# Fitting a helical minibinder to a DUF222 domain-containing protein

An exposed stretch of protein chain poses a mixed chemical problem. Its nonpolar side chains offer surface to cover, while its backbone offers polar groups that need new partners once water is displaced. The site on this DUF222 domain-containing protein from Geodermatophilus was of that kind, with short strands and loops rich in valine and proline, bordered by helices and charged residues.

Target sequence: MDDAALRAELEAMVDEQRELMTRTGGGSLGRRPVEARREQREVFVRHADRLEQLLADGGWPTADRVGEGAARGAWLVAQHADTQLSVQRLALRLLREAVERGGAPAQQLAMLEDRVAVTEGRHQTYGTQVADVVDGHPVLWPVADPDRLDERRAAVGLEPLATHLARYLAA

Starting binder sequence: MKITLEELIEEAKAALDDPGFYFAFSQRLLERAFEIFKERTGKEVDLGSKDVEEQKRIVSSLFREVMREAKRRR

Modelled complex:
Amino acid sequence: MDDAALRAELEAMVDEQRELMTRTGGGSLGRRPVEARREQREVFVRHADRLEQLLADGGWPTADRVGEGAARGAWLVAQHADTQLSVQRLALRLLREAVERGGAPAQQLAMLEDRVAVTEGRHQTYGTQVADVVDGHPVLWPVADPDRLDERRAAVGLEPLATHLARYLAA
Amino acid sequence: MKITLEELIEEAKAALDDPGFYFAFSQRLLERAFEIFKERTGKEVDLGSKDVEEQKRIVSSLFREVMREAKRRR
Repeated sequence: MDDAALRAELEAMVDEQRELMTRTGGGSLGRRPVEARREQREVFVRHADRLEQLLADGGWPTADRVGEGAARGAWLVAQHADTQLSVQRLALRLLREAVERGGAPAQQLAMLEDRVAVTEGRHQTYGTQVADVVDGHPVLWPVADPDRLDERRAAVGLEPLATHLARYLAA
Repeated sequence: MKITLEELIEEAKAALDDPGFYFAFSQRLLERAFEIFKERTGKEVDLGSKDVEEQKRIVSSLFREVMREAKRRR
């Protein structure tokens, strides 16, 4: 598949997921109806299946190949692939290699690492994955070695945790 | 050591006064919620399973109770 076709396909997935999340809502856990959760899962699974094929064929779709939006789209699809851990792990390996070569943002890698950790039932490294937002207050999935968290975040270009969490109050 | 409900309320009070304490409070709250899940179900939370939905309900309920009491005591 050439890079223009790859870009178009990834952009279509992003558009579909954005429309879906707008229509079905992304409120606090327990507010989404069962039907909305089922529809979201069906789309995420289909996109993750396709992403696996695209990654196997051409490796990580870097921004210099497909543009920033489509590259971010590949990362987003992997982030949502919670029931397909093998796809998340493949994406994580390829994204890490791309980041090591300067071809993808370190922040995306940090977020995907945390997502895989949470999916595997482990503590997250960078504190990027929110378990719930309760009355405007974010509650994070467990974080490893929390005393040195902001050092780890700074090393990958993430803002201090307190600054990030304040955005949930700025709604 | 396991955090008590009273200790959790005091940490919530600190977080209400200074947002810099919120992260530590939220991690302790989550720890307490894991304990409640274990008390109710007899097992540890499996974060990769449907247990996550019940755990999230426990977190929300505990958070609201603790924050309500912390606000009342300020």

The binder had 74 residues, and any residue numbered higher belongs to the target. Its second helix lay along the target from His137 to Pro146, while its third met Asp132, Val134 and Asp135. Each candidate was made from the working design, the best so far, and compared with it. All structures and outcomes here came from computation, and none was measured in an experiment.

## Tyr22 to Phe, Leu30 to Lys and Val52 to Pro

With these edits, the candidate ranked worse and had no reliable modelled pose. In the second helix, Tyr22 had hydrogen-bonded to the backbone of the target's Pro138, and Leu30 had rested against Trp141 and Pro142. Val52, in the third helix, had no regular partner. Removing a hydroxyl, putting charge on a nonpolar surface or straining a helix with proline could each have been responsible. The starting binder remained the working design.

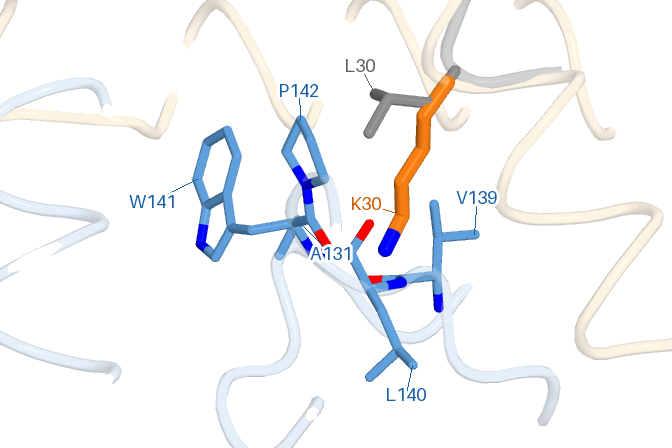
Leu30 to Lys, overlaid on the earlier pose near Trp141 and Pro142, with the old side chain gray, the new one orange and target residues blue. Dashes in these pictures mark polar contacts in a single prediction; the text goes by what most predictions agree on, which may be fewer bonds.

## Phe34 to Arg

Predicted affinity rose when Phe34, in the second helix, became Arg. The ring had lain against the target's Pro142, whereas the arginine only grazed His123. Packing also disappeared between Leu30 and Trp141, Val59 and Val139, and Ser60 and Val134, so the contacts did not explain the gain. Arg34 was carried forward.

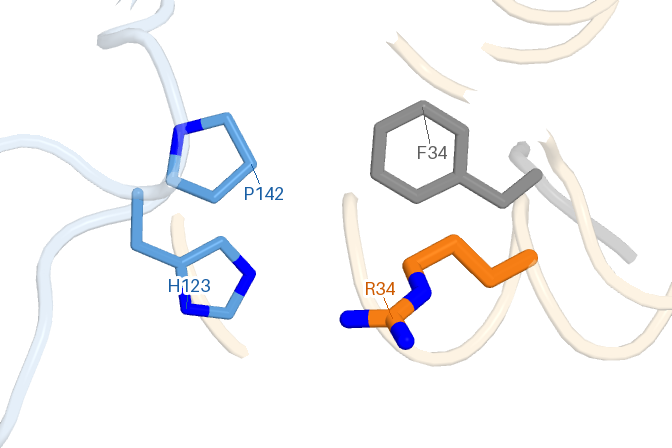
Phe34 to Arg, with the target's His123 and Pro142.

## Gln27 to His

Replacing Gln27 with His made the candidate rank far lower, and no dependable pose emerged. From the second helix, this glutamine had lightly touched the target from Leu140 to Val143, and in the starting binder it had hydrogen-bonded to the Val143 backbone. A rigid ring probably could not meet that backbone as a flexible amide did. Gln27 stayed.

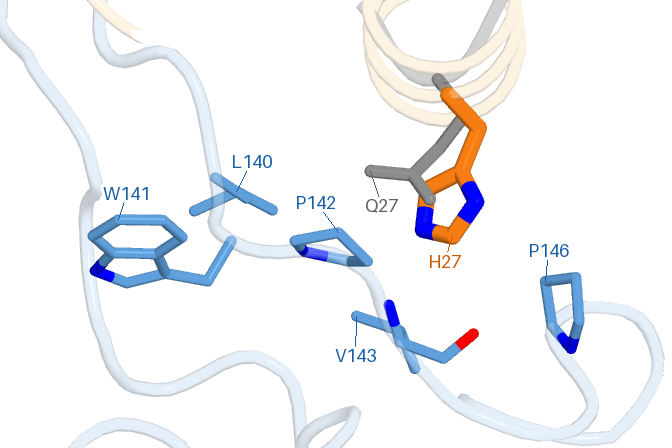
Gln27 to His, beside the target's Leu140 to Val143 and Pro146.

## Met67 to Ile

Predicted binding was reduced by changing Met67, in the third helix, to Ile. Methionine had leaned on the target's His137, and the candidate could not be placed with confidence. The shorter, branched side chain may have lacked the reach that this particular pose required. The edit was set aside.

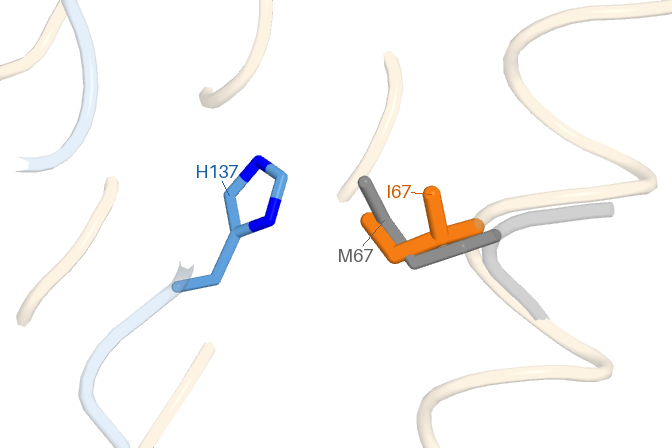
Met67 to Ile, near the target's His137.

## Phe23 to Tyr, Arg34 to Lys and Phe63 to Asp

This combination ranked far worse, leaving the pose uncertain and the working design as it was. Phe23, in the second helix, had sat among the target's Leu140, Val143, Pro146, Leu149 and Leu161, while Arg34 had only skimmed His123. Phe63, in the third helix, had covered Val134 and His137. Swapping that ring for a carboxylate was a plausible cost, especially near Asp135, but the edits could not be separated.

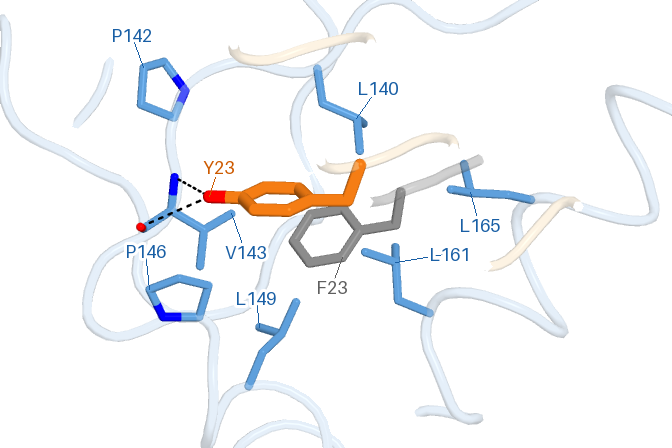
Phe23 to Tyr, among target residues including Leu140, Val143, Leu149 and Leu161.

## Gln27 to Lys

Lys in place of Gln27 sent predicted affinity sharply down. The light contact with the target from Leu140 to Val143 gave way to an unresolved pose. Lysine has length and flexibility, but it is charged and cannot accept a hydrogen bond. Taken with the histidine result, this suggested a need for the neutral amide itself, and Gln27 was retained.

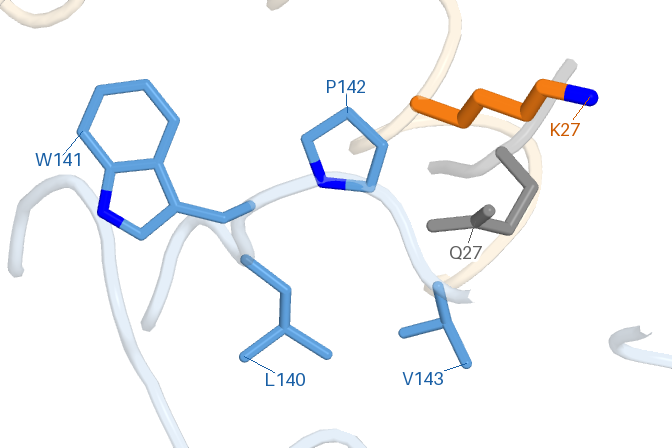
Gln27 to Lys, alongside the target's Leu140, Trp141, Pro142 and Val143.

## Pro19 to Glu and Gly48 to Glu

The candidate bearing these glutamates ranked much lower and yielded no trustworthy pose. Pro19, in the second helix, had brushed the target's Ala166 and Leu169, and Gly48, in a loop, had brushed Glu120 and Gly121. Such faint contacts explained little. Repulsion from Glu120 was possible, as was losing the backbone shapes that proline and glycine favor. Neither edit was kept.

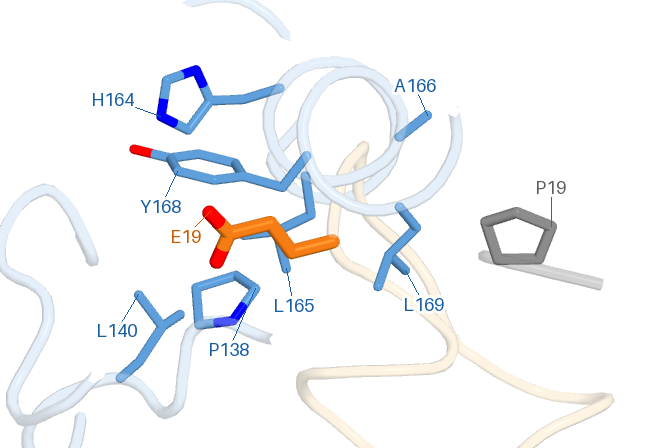
Pro19 to Glu, superimposed on the earlier pose near the target's Leu165, Ala166 and Leu169.

## Phe23 to Asn and Phe63 to Tyr

Predicted binding was greatly reduced by this pair, and the model found no convincing arrangement. Asn23 offered much less surface to the target's nonpolar cluster around Leu140 and Leu161, while Tyr63 added a hydroxyl to the ring that had covered Val134 and His137. Either might have disturbed the fit, and both edits were dropped.

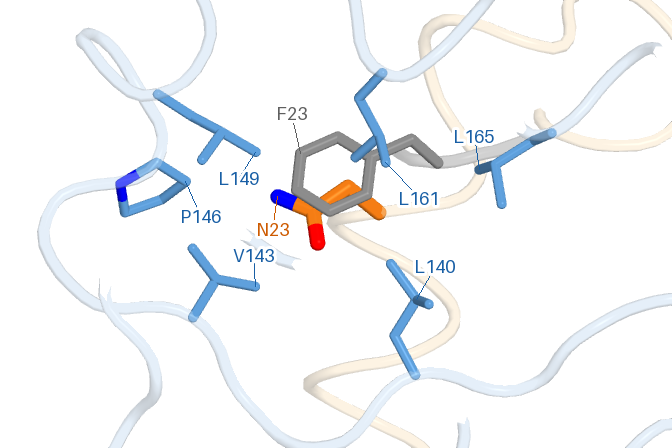
Phe23 to Asn, facing the target's Leu140, Val143, Pro146, Leu149, Leu161 and Leu165.

## Ala24 to Arg and Leu30 to Ala

With these second-helix edits, the candidate ranked better. Position 24 had no lasting target contact before or after. The pose shifted, and where Leu30 had met the target's Val139, Ala30 met Pro142. Gln27 gained packing against Pro142 and a hydrogen bond to the Trp141 backbone, and Arg34 bonded to the Gly121 backbone. Leu47 lost contact with Gly121, and Val52 with Trp141.

A smaller residue at position 30 may have let the helix settle closer, although neither edit was tested alone. Both entered the working design.

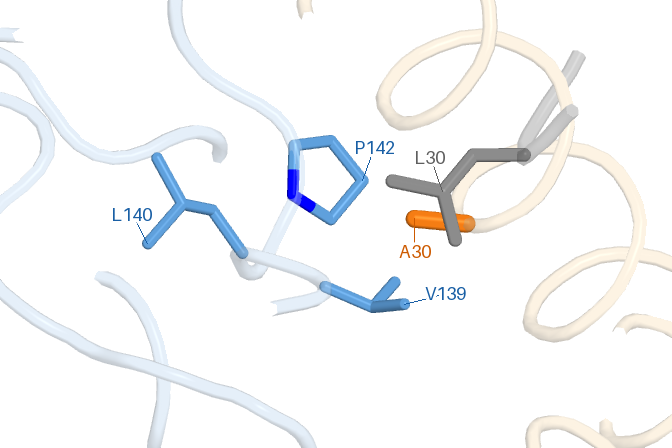
Leu30 to Ala, with the target's Val139, Leu140 and Pro142.

## Gln27 to Glu, Arg34 to Ala and Val59 to Ser

Predicted affinity fell steeply with this set, and no credible pose remained. Gln27 had hydrogen-bonded to the target's backbone at Trp141 and Val143, but glutamate lacks the amide's donor group. Alanine could not match Arg34 in reaching Gly121 or covering Trp141 and Pro142. Serine replaced the nonpolar Val59, which had met Val139 from the third helix. Any of these could have mattered, and none was adopted.

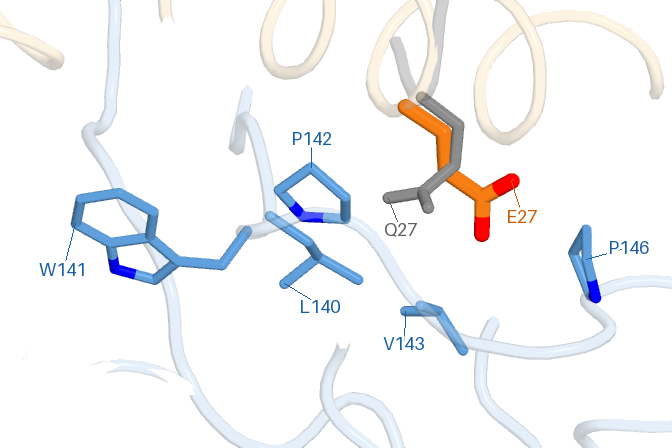
Gln27 to Glu, laid over the earlier pose beside the target's Leu140 to Val143 and Pro146.

## Glu31 to Lys

Changing Glu31, in the second helix, to Lys made the candidate rank far worse. Glutamate had only lightly touched the target's His123 and Pro142, and lysine held no consistent contact. Arg34 and Val45 both came away from Trp141, and Lys56 from Asp132. A positive charge one helical turn from Arg34 may have unsettled this edge of the interface. Glu31 was kept.

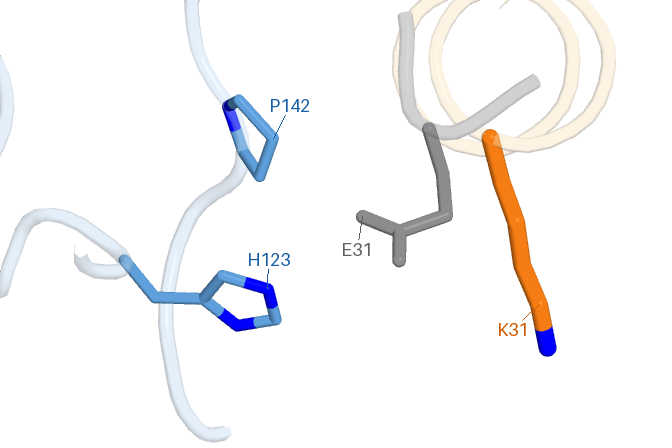
Glu31 to Lys, near the target's His123 and Pro142.

## Gln55 to Phe

Predicted binding was improved when Gln55, in the third helix, became Phe. Both residues packed against the target's Trp141, but an aromatic ring was probably the better partner for the broad indole. Tyr22 also reached Leu169, and Leu47 formed a backbone-to-backbone hydrogen bond with Val118 while leaving Thr119. The gain came even though Arg34 lost its Gly121 bond and its Trp141 contact. Phe55 joined the working design.

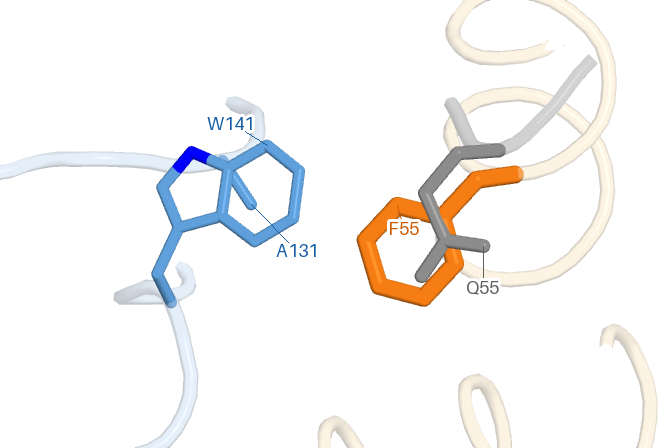
Gln55 to Phe, with the target's Ala131 and Trp141.

## Phe21 to Glu, Phe23 to His and Met67 to Ile

Together, these edits ranked higher. Positions 21 and 67 had no persistent target contact before or after, so Met67 had already left His137, which may be why Ile was now tolerated. His23 kept only Leu161 from the target cluster that Phe23 had filled. Meanwhile, Ser26 gained packing against Val139 and a hydrogen bond to the Leu140 backbone, and Arg34 recovered its Gly121 bond. Tyr22 left His137, Leu47 left Asp82, and Gln27 lost its Trp141 bond.

The smaller ring perhaps let the second helix approach the target's strand, but no single edit could be credited. All were carried forward.

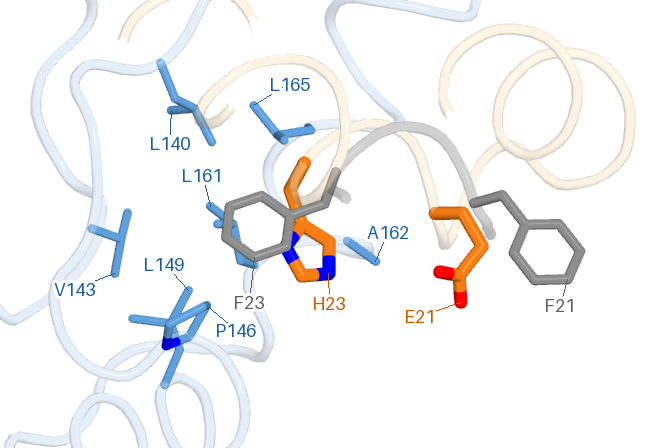
Phe23 to His and Phe21 to Glu, with target residues including Leu140, Val143 and Leu161.

## Tyr22 to Phe, Glu31 to Phe and Phe63 to His

This candidate ranked far below the working design and lacked a well-defined pose. Tyr22 had hydrogen-bonded to the target's Pro138 backbone and Glu31 to His123, and a phenylalanine side chain could do neither. His63 put a smaller, more polar ring where Phe63 had covered Val134, His137 and Val139. The share of each edit was unknown, and all were discarded.

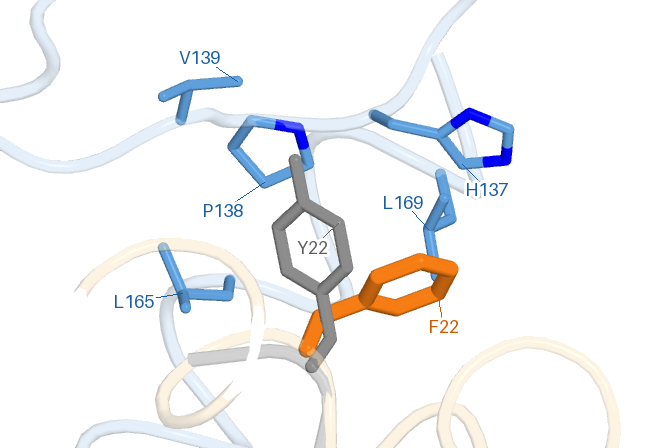
Tyr22 to Phe, near the target's His137, Pro138, Val139, Leu165 and Leu169.

## Arg34 to Leu

Predicted affinity fell when Arg34 became Leu. Leucine preserved the packing against the target's Trp141 and Pro142 but could not hydrogen-bond to the Gly121 backbone, and new contact between Gln27 and Leu140 did not compensate. Since Arg had also outranked Phe here, a long side chain with a polar tip seemed to suit this position. That bond was probably only part of the reason, as Arg's original gain had come without it. Arg34 stayed.

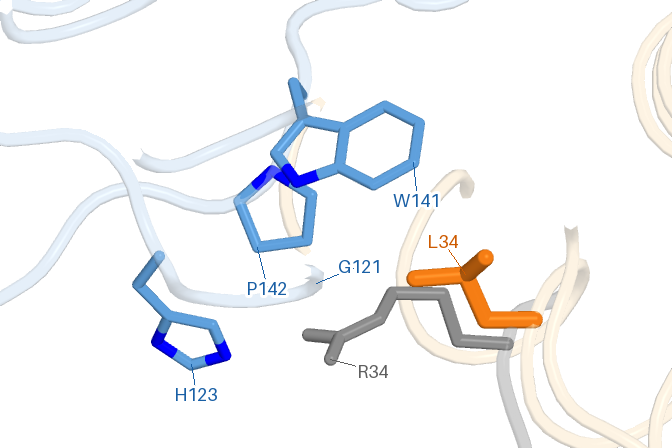
Arg34 to Leu, with the target's Gly121, His123, Trp141 and Pro142.

## What the target wanted from a binder

The best design overall carried Glu21, His23, Arg24, Ala30, Arg34, Phe55 and Ile67. It ranked far better than the starting binder, and its interface was predicted with confidence.

Final binder sequence: MKITLEELIEEAKAALDDPGEYHRFSQRLAERAREIFKERTGKEVDLGSKDVEEFKRIVSSLFREVIREAKRRR

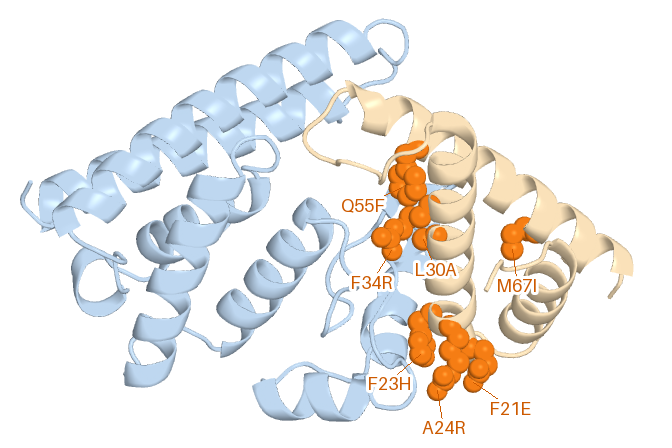
The final complex, with the target pale blue, the binder pale orange and the side chains that differ from the start as orange spheres.

The predictions favored a second helix that hydrogen-bonded to the target's backbone, with Tyr22 reaching Pro138, Ser26 reaching Leu140, Gln27 reaching Val143 and Arg34 reaching Gly121. Single edits supported a neutral amide at 27, Arg at 34 and Glu rather than Lys at 31, beside His123. A small residue at 30 and His at 23 were favored only in combination with other edits.

On the third helix, the predictions favored nonpolar cover, most clearly an aromatic ring at 55 against Trp141. Val59 and Phe63 covered the surface around Val134 and Val139. At the rim, the binder's Arg24, Glu53 and Arg64 formed modelled salt bridges with the target's Asp147, Arg37 and Asp135, respectively, although their individual worth was untested.

The predictions argued against His or Lys at 27, Lys at 31 and purely nonpolar residues at 34. With less certainty, because those edits came in groups, they also argued against removing the Tyr22 hydroxyl or making position 63 more polar.